# Substitutions in a minibinder against a DUF3024 family protein

The binder covers a surface of a DUF3024 family protein where exposed tryptophans and small hydrophobic patches lie among charged side chains. It is an 82-residue minibinder that meets this surface mainly with helices 1 and 3.

Target sequence: MAATGLPELDVARVVKYCASRVPDRLRHEIRVECDIAPRHVTICECRPPWREDLGPEWTRFPIARLYYTKKTGLWTLYWRDRHLKFHRYQFLDPSPHIQDLLDHIESSGDPIFWG

Starting binder sequence: QISFRELRFLFKILFFRAIRKAKNYKQVLKAFSNLKKYFLKYSSNDKNLRKFAQKFVNYYKQRYLQYIERDLEKLERRKRRR

Co-folded model of the target and the binder:
């Protein structure tokens, strides 16, 4: 683990979550990956370009961001609006248990997490 | 038995394939409308799936189509440079 200051086991849980979202048969057309930064992990949906003439680079579309506050030991869920700005998700309190955030992303029924 | 998550991925993949040869934004909107009808019809017999499918389609149209529009504008800029 790079020197991020994030709890290593929590980061591993997000990596495992992302790796398991897309069945192997679909991975050539869509993937879920995470970007790890010093104070947060961002879950991204990734797709190849939809036309050949747009170039080869896959898009990386953030669907959720998990911020870690060292002082409290709490993870806070953020979402990204259609204008690409992140906001704190007000319907889930910060939690020391990152699995609470992952479970909410997966099963809340809130379309902001559906990519 | 397909999960709602998997169904969302398939919708996006099928939409992406359907618009690969689109020449303008009007053709993208037509492809979206056609796939939406199929998607909602597929989910019509399951109350929970129908509810989530409607939420997904409404939200995805607003969020995803802006990126397609930007891509088409990029391609138009290349065309004008020639």
């Amino acid at each position: 683990m790079a020197a991020t200051g994030l709890p290593e086991l929590d980061v591993a849980r997000v990596v495992k979550y992302c790796a398991s979202r897309v069945p192997d048969r679909l991975r050539h057309e869509i993937r879920v990956e995470c970007d790890i930064a010093p104070r947060h992990v961002t879950i991204c949906e990734c797709r190849p370009p939809w036309r050949e003439d747009l170039g080869p680079e896959w898009t990386r579309f953030p669907i959720a961001r998990l911020y870690y506050t060292k002082k409290t030991g709490l993870w806070t869920l953020y979402w990204r609006d259609r204008h690409l700005k992140f906001h704190r998700y007000q319907f889930l309190d910060p939690s020391p248990h990152i699995q609470d955030l992952l479970d909410h992303i997966e099963s809340s029924g809130d379309p902001i997490f559906w990519g | 038995q397909i999960s709602f998550r998997e169904l969302r991925f398939l919708f996006k993949i099928l939409f992406f394939r359907a618009i690969r040869k689109a020449k303008n934004y009007k053709q993208v909107l037509k492809a979206f409308s056609n796939l939406k009808k199929y998607f909602l019809k597929y989910s019509s017999n399951d109350k929970n799936l129908r509810k989530f499918a409607q939420k997904f389609v409404n939200y995805y149209k607003q969020r995803y189509l802006q990126y397609i529009e930007r891509d088409l504008e990029k391609l138009e800029r290349r065309k004008r440079r020639r």

All structures and effects on binding described here are inferred by computation, not measured. Substitutions are always in the binder, and residues of the target are labeled as such.

## Variant 1: R20K and F52W

The pair R20K and F52W is computed to be favorable relative to the starting design. In helix 3, W52 keeps the phenylalanine's contact with target W114, and its larger ring also reaches target G109. Position 20 only grazes target W50 and R51 with either side chain. The added packing may explain the gain, although neither substitution is tested alone. Both are carried forward in the best design so far.

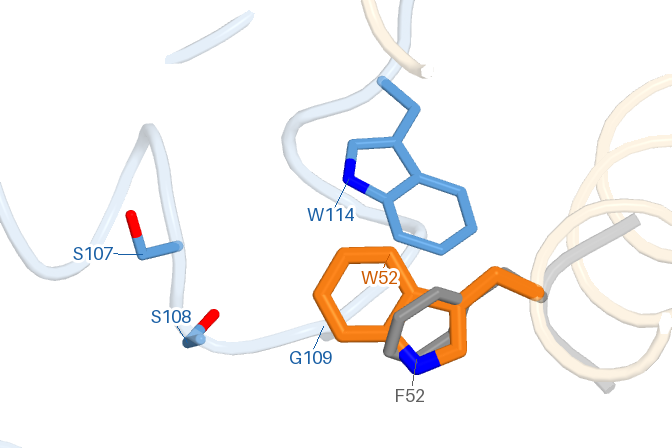
F52W, with the old side chain in gray, the new one in orange, and target S107, S108, G109 and W114 in blue. These views use one predicted model apiece and draw its polar contacts as dashes; a bond that most other predictions lack is treated as absent in the text.

## Variant 2: I19E and K55L

With I19E and K55L, the predicted effect is strongly negative. In helix 1, I19 rests against target W50, whereas glutamate finds no lasting partner. In helix 3, L55 still touches target W114 but cannot make the lysine's hydrogen bond to the backbone of target G109. Either loss could matter, and neither substitution is kept.

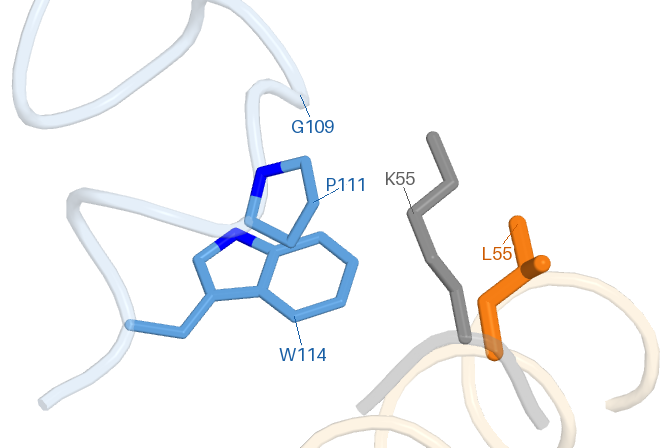
K55L beside target G109, P111 and W114.

## Variant 3: A22W and Y64M

The variant carrying A22W and Y64M is inferior by the score and is set aside. Loop residue 22 loses its backbone hydrogen bond to target R51, and position 64 loses its packing against target F61. Although hydrophobic, neither new side chain settles on the target.

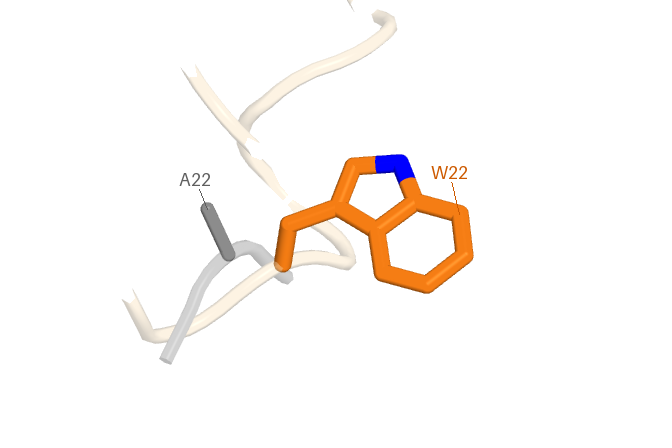
A22W, with no target residue near enough to be drawn.

## Variant 4: F9L and F16Y

Together, F9L and F16Y in helix 1 are computed to be unfavorable. F9 spans target V22 and I30, while the smaller leucine here reaches only the latter. Y16 stays on target R47 and W50 and adds a hydrogen bond to the backbone of target P48. An extra hydrogen bond thus does not guarantee improvement, and the pair is dropped.

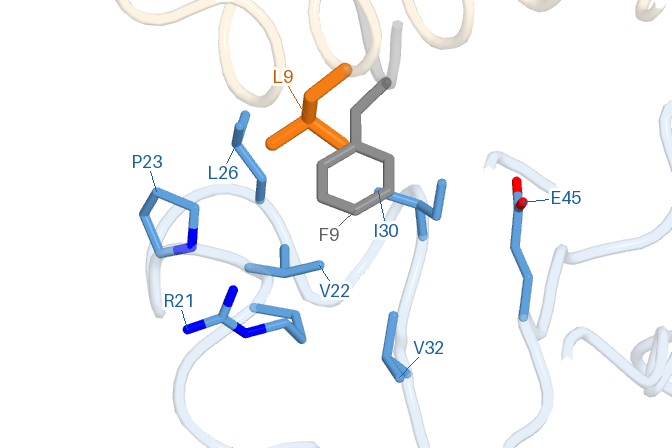
F9L among target V22, L26, I30 and their neighbors.

## Variant 5: I13T and L75W

Combining I13T with L75W has a strongly negative predicted effect. The shorter, more polar T13 retains target E29 but leaves the hydrophobic target residues L26 and I30. Near the end of helix 3, W75 holds target R51 but loses target D53 and L54. Packing thins at both sites, and neither change is retained.

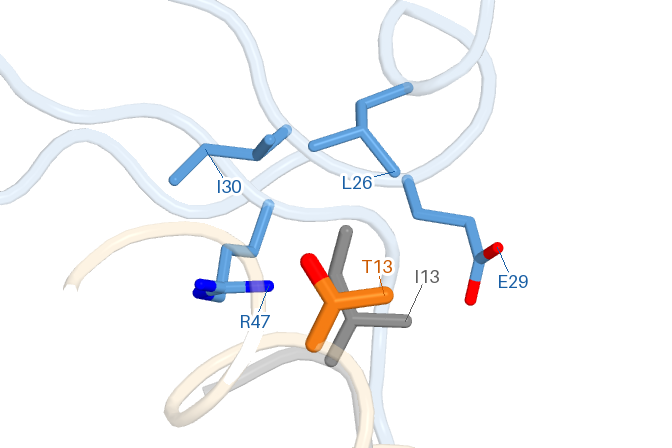
I13T near target L26, E29, I30 and R47.

## Variant 6: I68V and L72E

The design with I68V and L72E is far inferior by the score and is discarded. I68 and L72 both lie against target W50. Valine preserves that contact, but glutamate gives it up and merely brushes target R51. Loss of nonpolar cover on the tryptophan is a plausible cause.

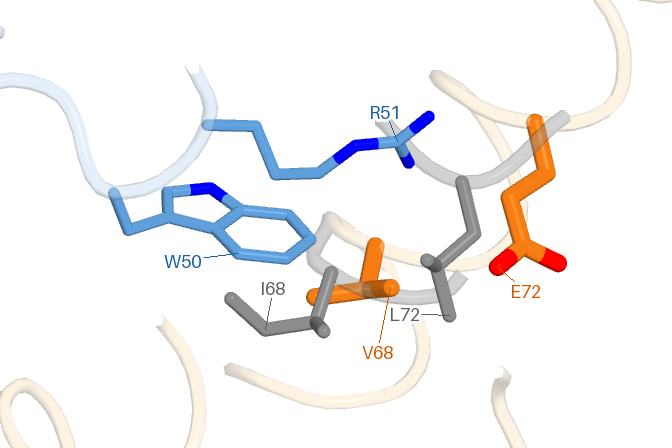
L72E and I68V beside target W50 and R51.

## Variant 7: F9Y and K20F

F9Y with K20F is computed to be highly unfavorable and is not adopted. Y9 still meets target V22 and I30, and F20 gains packing on target W50, while R63 loses its packing on target R82. These modest changes do not explain so large a decline.

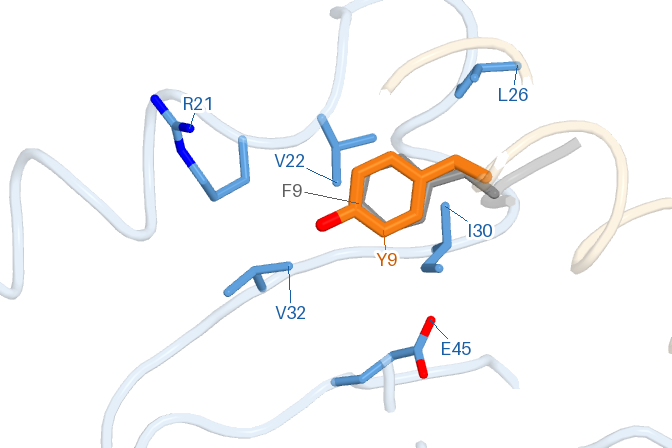
F9Y among target R21, V22, L26, I30, V32 and E45.

## Variant 8: F9D and R63M

For F9D and R63M, the predicted effect is strongly negative, and both are rejected. Aspartate abandons target V22 and I30, a nonpolar patch poorly suited to a short, charged group. M63 removes a positive charge near target R80 and packs against it, but forfeits the hydrogen bond to its backbone.

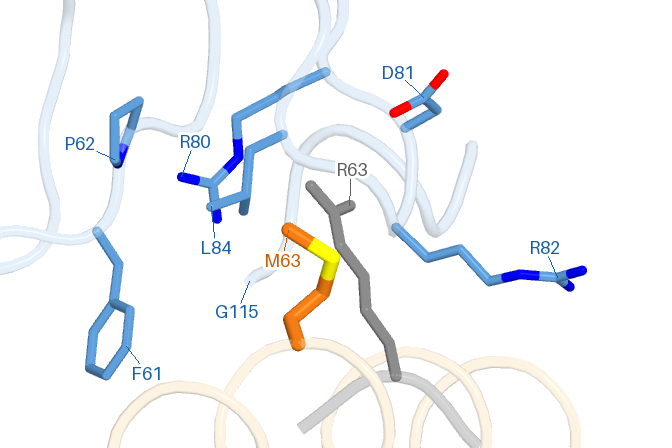
R63M with target F61, R80, D81, R82 and nearby residues.

## Variant 9: F9I and I19N

Introducing F9I and I19N gives a design that is far inferior by the score. The branched I9 touches target V22 but not target I30. N19 remains against target W50, though a polar amide probably suits the ring less well than isoleucine does. The best design so far is unchanged.

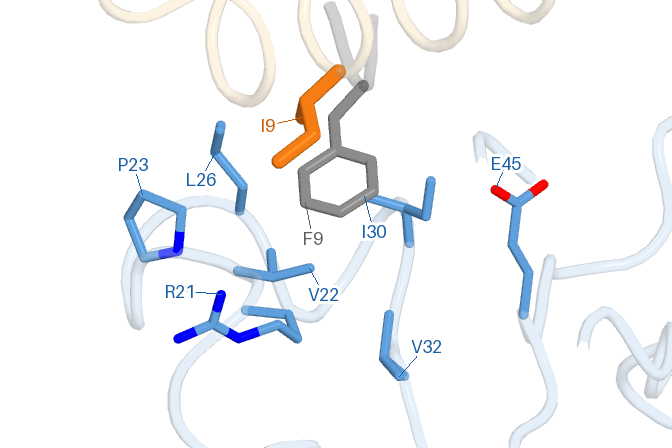
F9I near target V22, P23, L26 and I30.

## Variant 10: K20R and Y67N

K20R and Y67N are jointly computed to be unfavorable and are left behind. The restored R20 remains at the fringe of the interface. In helix 3, Y67 bridges target F61 and L84, while asparagine reaches only the former, suggesting that the ring's length is useful.

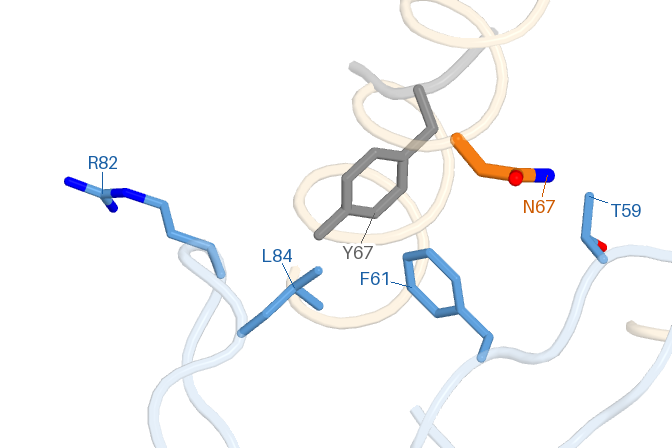
Y67N beside target T59, F61, R82 and L84.

## Variant 11: Q62E and R63N

The predicted effect of Q62E with R63N is positive. E62 makes a backbone hydrogen bond to target R82, and N63 packs against that same arginine without placing a positive charge beside target R80. Nearby, Y64 gains a hydrogen bond to target R80, and both Y60 and Y64 contact target G115.

A less positive helix plausibly suits this arginine-rich patch. Variant 8 also removes R63, but there F9D may mask any benefit. The two substitutions cannot be credited separately, and both join R20K and F52W in the best design so far.

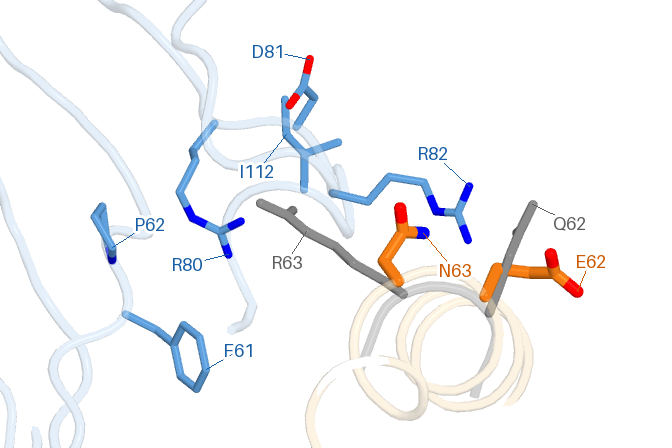
R63N and Q62E near target F61, R80, D81 and R82.

## Variant 12: L14E and W52Y

L14E with W52Y is computed to be roughly neutral. Position 14 has no persistent target contact before or after, and Y52 meets target G109 and W114 as tryptophan does. Either ring appears acceptable here, but the substitutions are not carried forward.

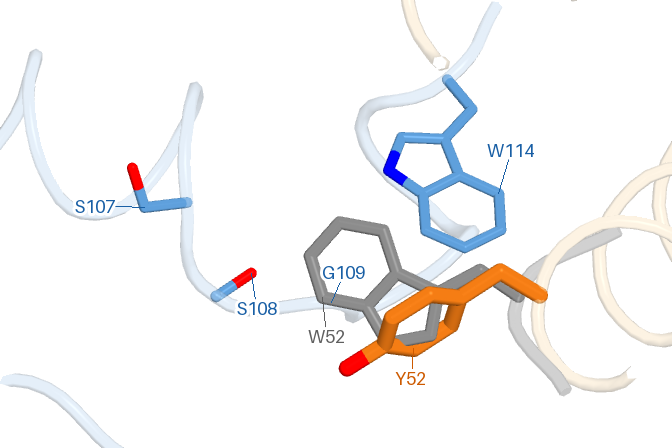
W52Y beside target S107, S108, G109 and W114.

## Variant 13: F9L and Y59L

With F9L and Y59L, the design is inferior by the score and is not kept. This time L9 touches both target V22 and I30. L59 retains target P111 but trades target I112 for target G115, and R5 loses its salt bridge to target E106 as R8 gains one. The cost may come from removing either aromatic ring.

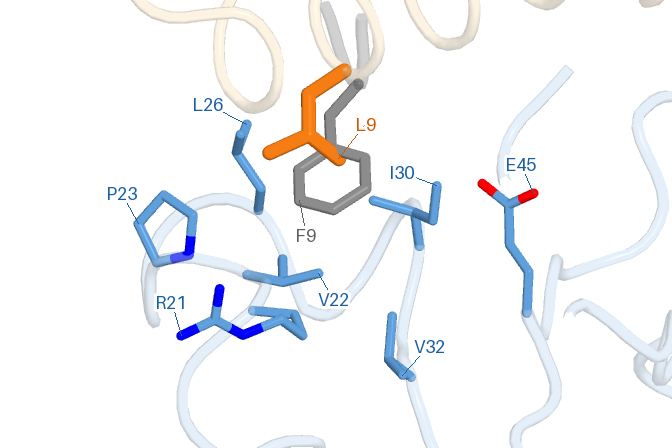
F9L with target R21, V22, I30 and surrounding residues.

## Variant 14: R8V and L75Y

R8V and L75Y have a strongly negative predicted effect and are dropped. The long R8 side chain lies against target W114, which valine scarcely reaches, and K55 also loses contact with that ring. Y75 keeps target D53 but not target R51 or L54, so added bulk again brings less packing at this position.

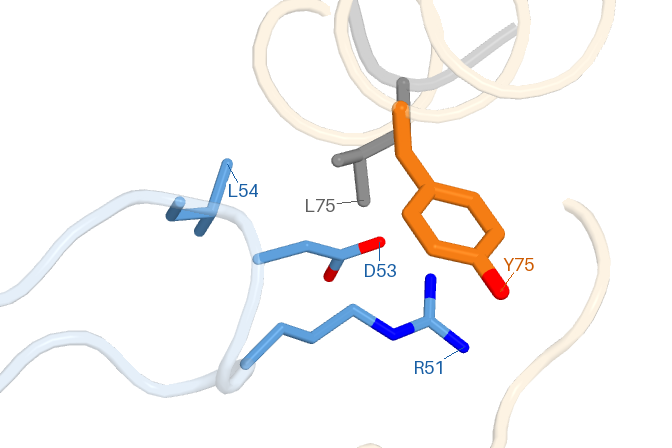
L75Y beside target R51, D53 and L54.

## Variant 15: W52Y and Y64R

The combination of W52Y and Y64R is about equal by the score. Y52 again preserves the contacts with target G109 and W114. R64 still lies on target F61 and G115, exchanging a hydrogen bond to target R80 for a salt bridge with target E45 and a hydrogen bond to the backbone of target G115. The exchange seems even, and the best design so far stands.

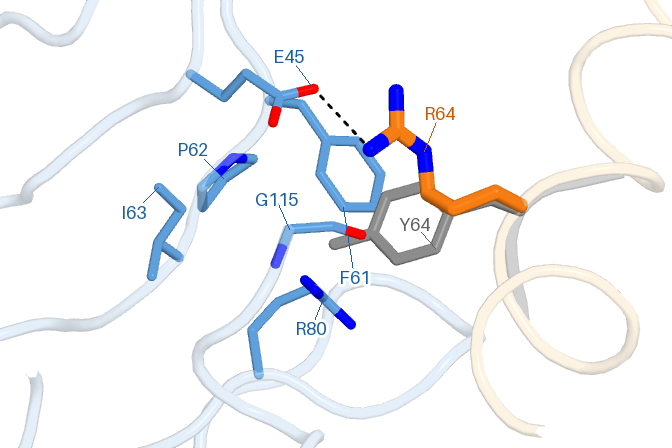
Y64R among target E45, F61, R80 and G115.

## Variant 16: I13D and F16Q

I13D with F16Q is computed to be highly unfavorable. Aspartate loses the packing on target L26 and E29 and sets a negative charge next to that glutamate, where repulsion is likely. Q16 hydrogen-bonds to target R47 and touches target W50, but offers them no aromatic face. Neither is retained.

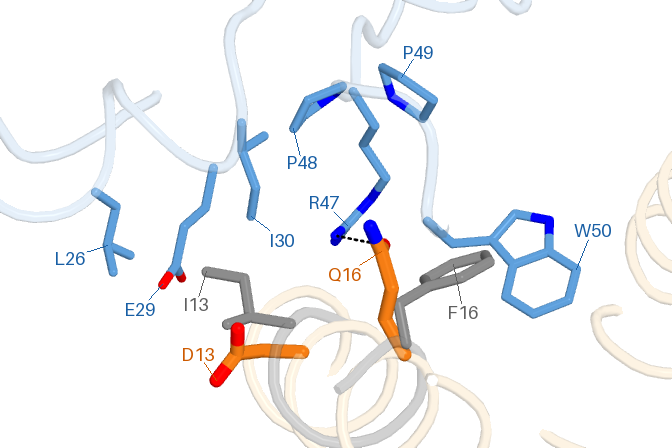
F16Q and I13D near target L26, E29, R47 and W50.

## Variant 17: R5Y and Y67L

The variant with R5Y and Y67L is far inferior by the score and is rejected. Y5 maintains contact with target R21 but cannot form the arginine's salt bridge to target E106. L67 keeps target F61 while losing target L84 and the hydrogen bonds to target R80 and the backbone of target R82. Both sites give up polar interactions that may be important.

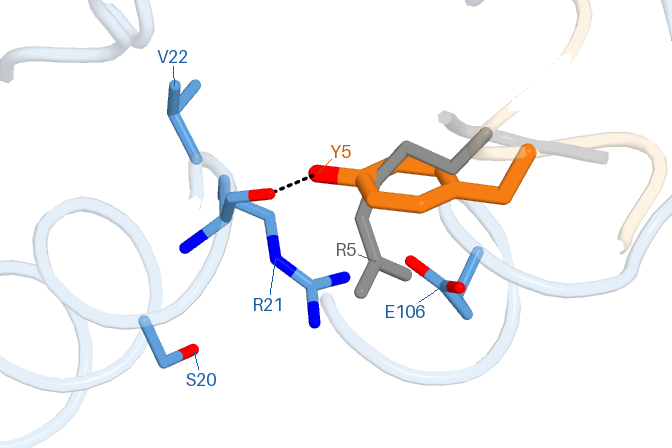
R5Y beside target S20, R21, V22 and E106.

## Variant 18: I13H and Y60N

For I13H with Y60N, the predicted effect is strongly negative. Histidine leaves target L26 and only skims target E29, and the short N60 hardly reaches target G115. Lost packing at either site could be responsible, and the pair is discarded.

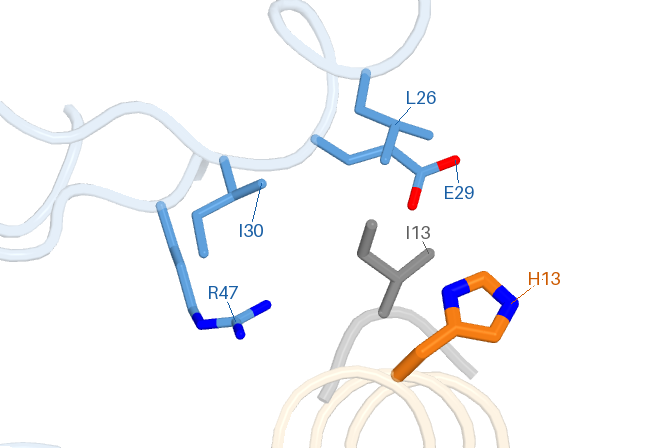
I13H near target L26, E29, I30 and R47.

## Variant 19: Y60F and L75W

Y60F and L75W are computed to be unfavorable and are not adopted. Without its hydroxyl, residue 60 no longer holds contact with target G115. W75 gains a hydrogen bond to target D53 but loses target L54. Hydrogen bonds from Y64 and Y67 to target R80 also disappear, which may contribute.

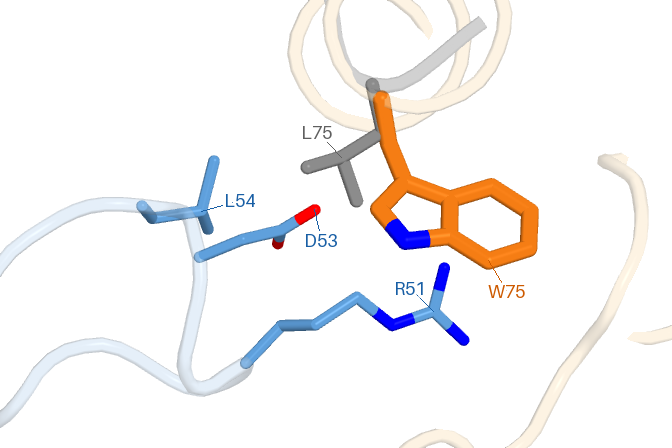
L75W beside target R51, D53 and L54.

## What the target wants from a binder

The best design overall is variant 11, carrying R20K, F52W, Q62E and R63N. It is far superior to the starting design by the score, and its interface is predicted with confidence.

Final binder sequence: QISFRELRFLFKILFFRAIKKAKNYKQVLKAFSNLKKYFLKYSSNDKNLRKWAQKFVNYYKENYLQYIERDLEKLERRKRRR

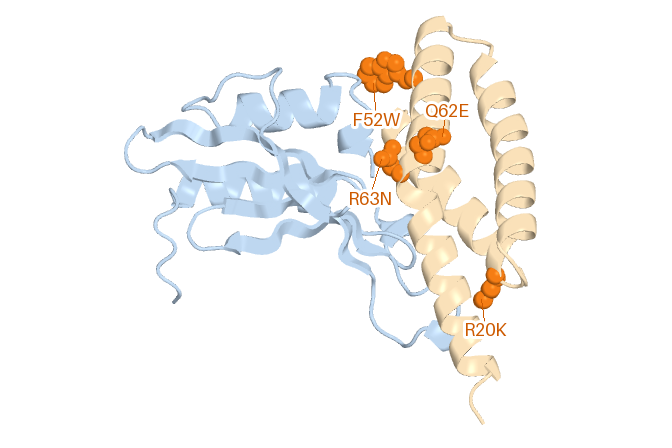
The final complex, with the target in pale blue, the binder in pale orange, and side chains that differ from the start as orange spheres.

Because the substitutions come in pairs, preferences at single positions are inferences. On helix 1, the predictions favor phenylalanine at 9 and isoleucine at 13 against the patch formed by target V22, L26 and I30. Around them, the basic R5, K12 and R17 pair with target E106, E45 and E29, respectively.

The predictions also favor keeping both target tryptophans covered. Target W50 takes the nonpolar F16, I19, I68 and L72. Target W114 takes F4, F56, tryptophan or tyrosine at 52, and the long chains of R8 and K55. Further along helix 3, the favored design has tyrosines at 59, 60 and 67, an acidic 62 with a neutral 63 near target R80 and R82, and leucine rather than a large ring at 75. Position 64 appears to accept tyrosine or arginine.

The predictions argue against putting polar or acidic side chains on the hydrophobic patches, placing an acid beside target E29, shortening side chains that bridge neighboring target residues, and adding bulk that finds no surface to rest on.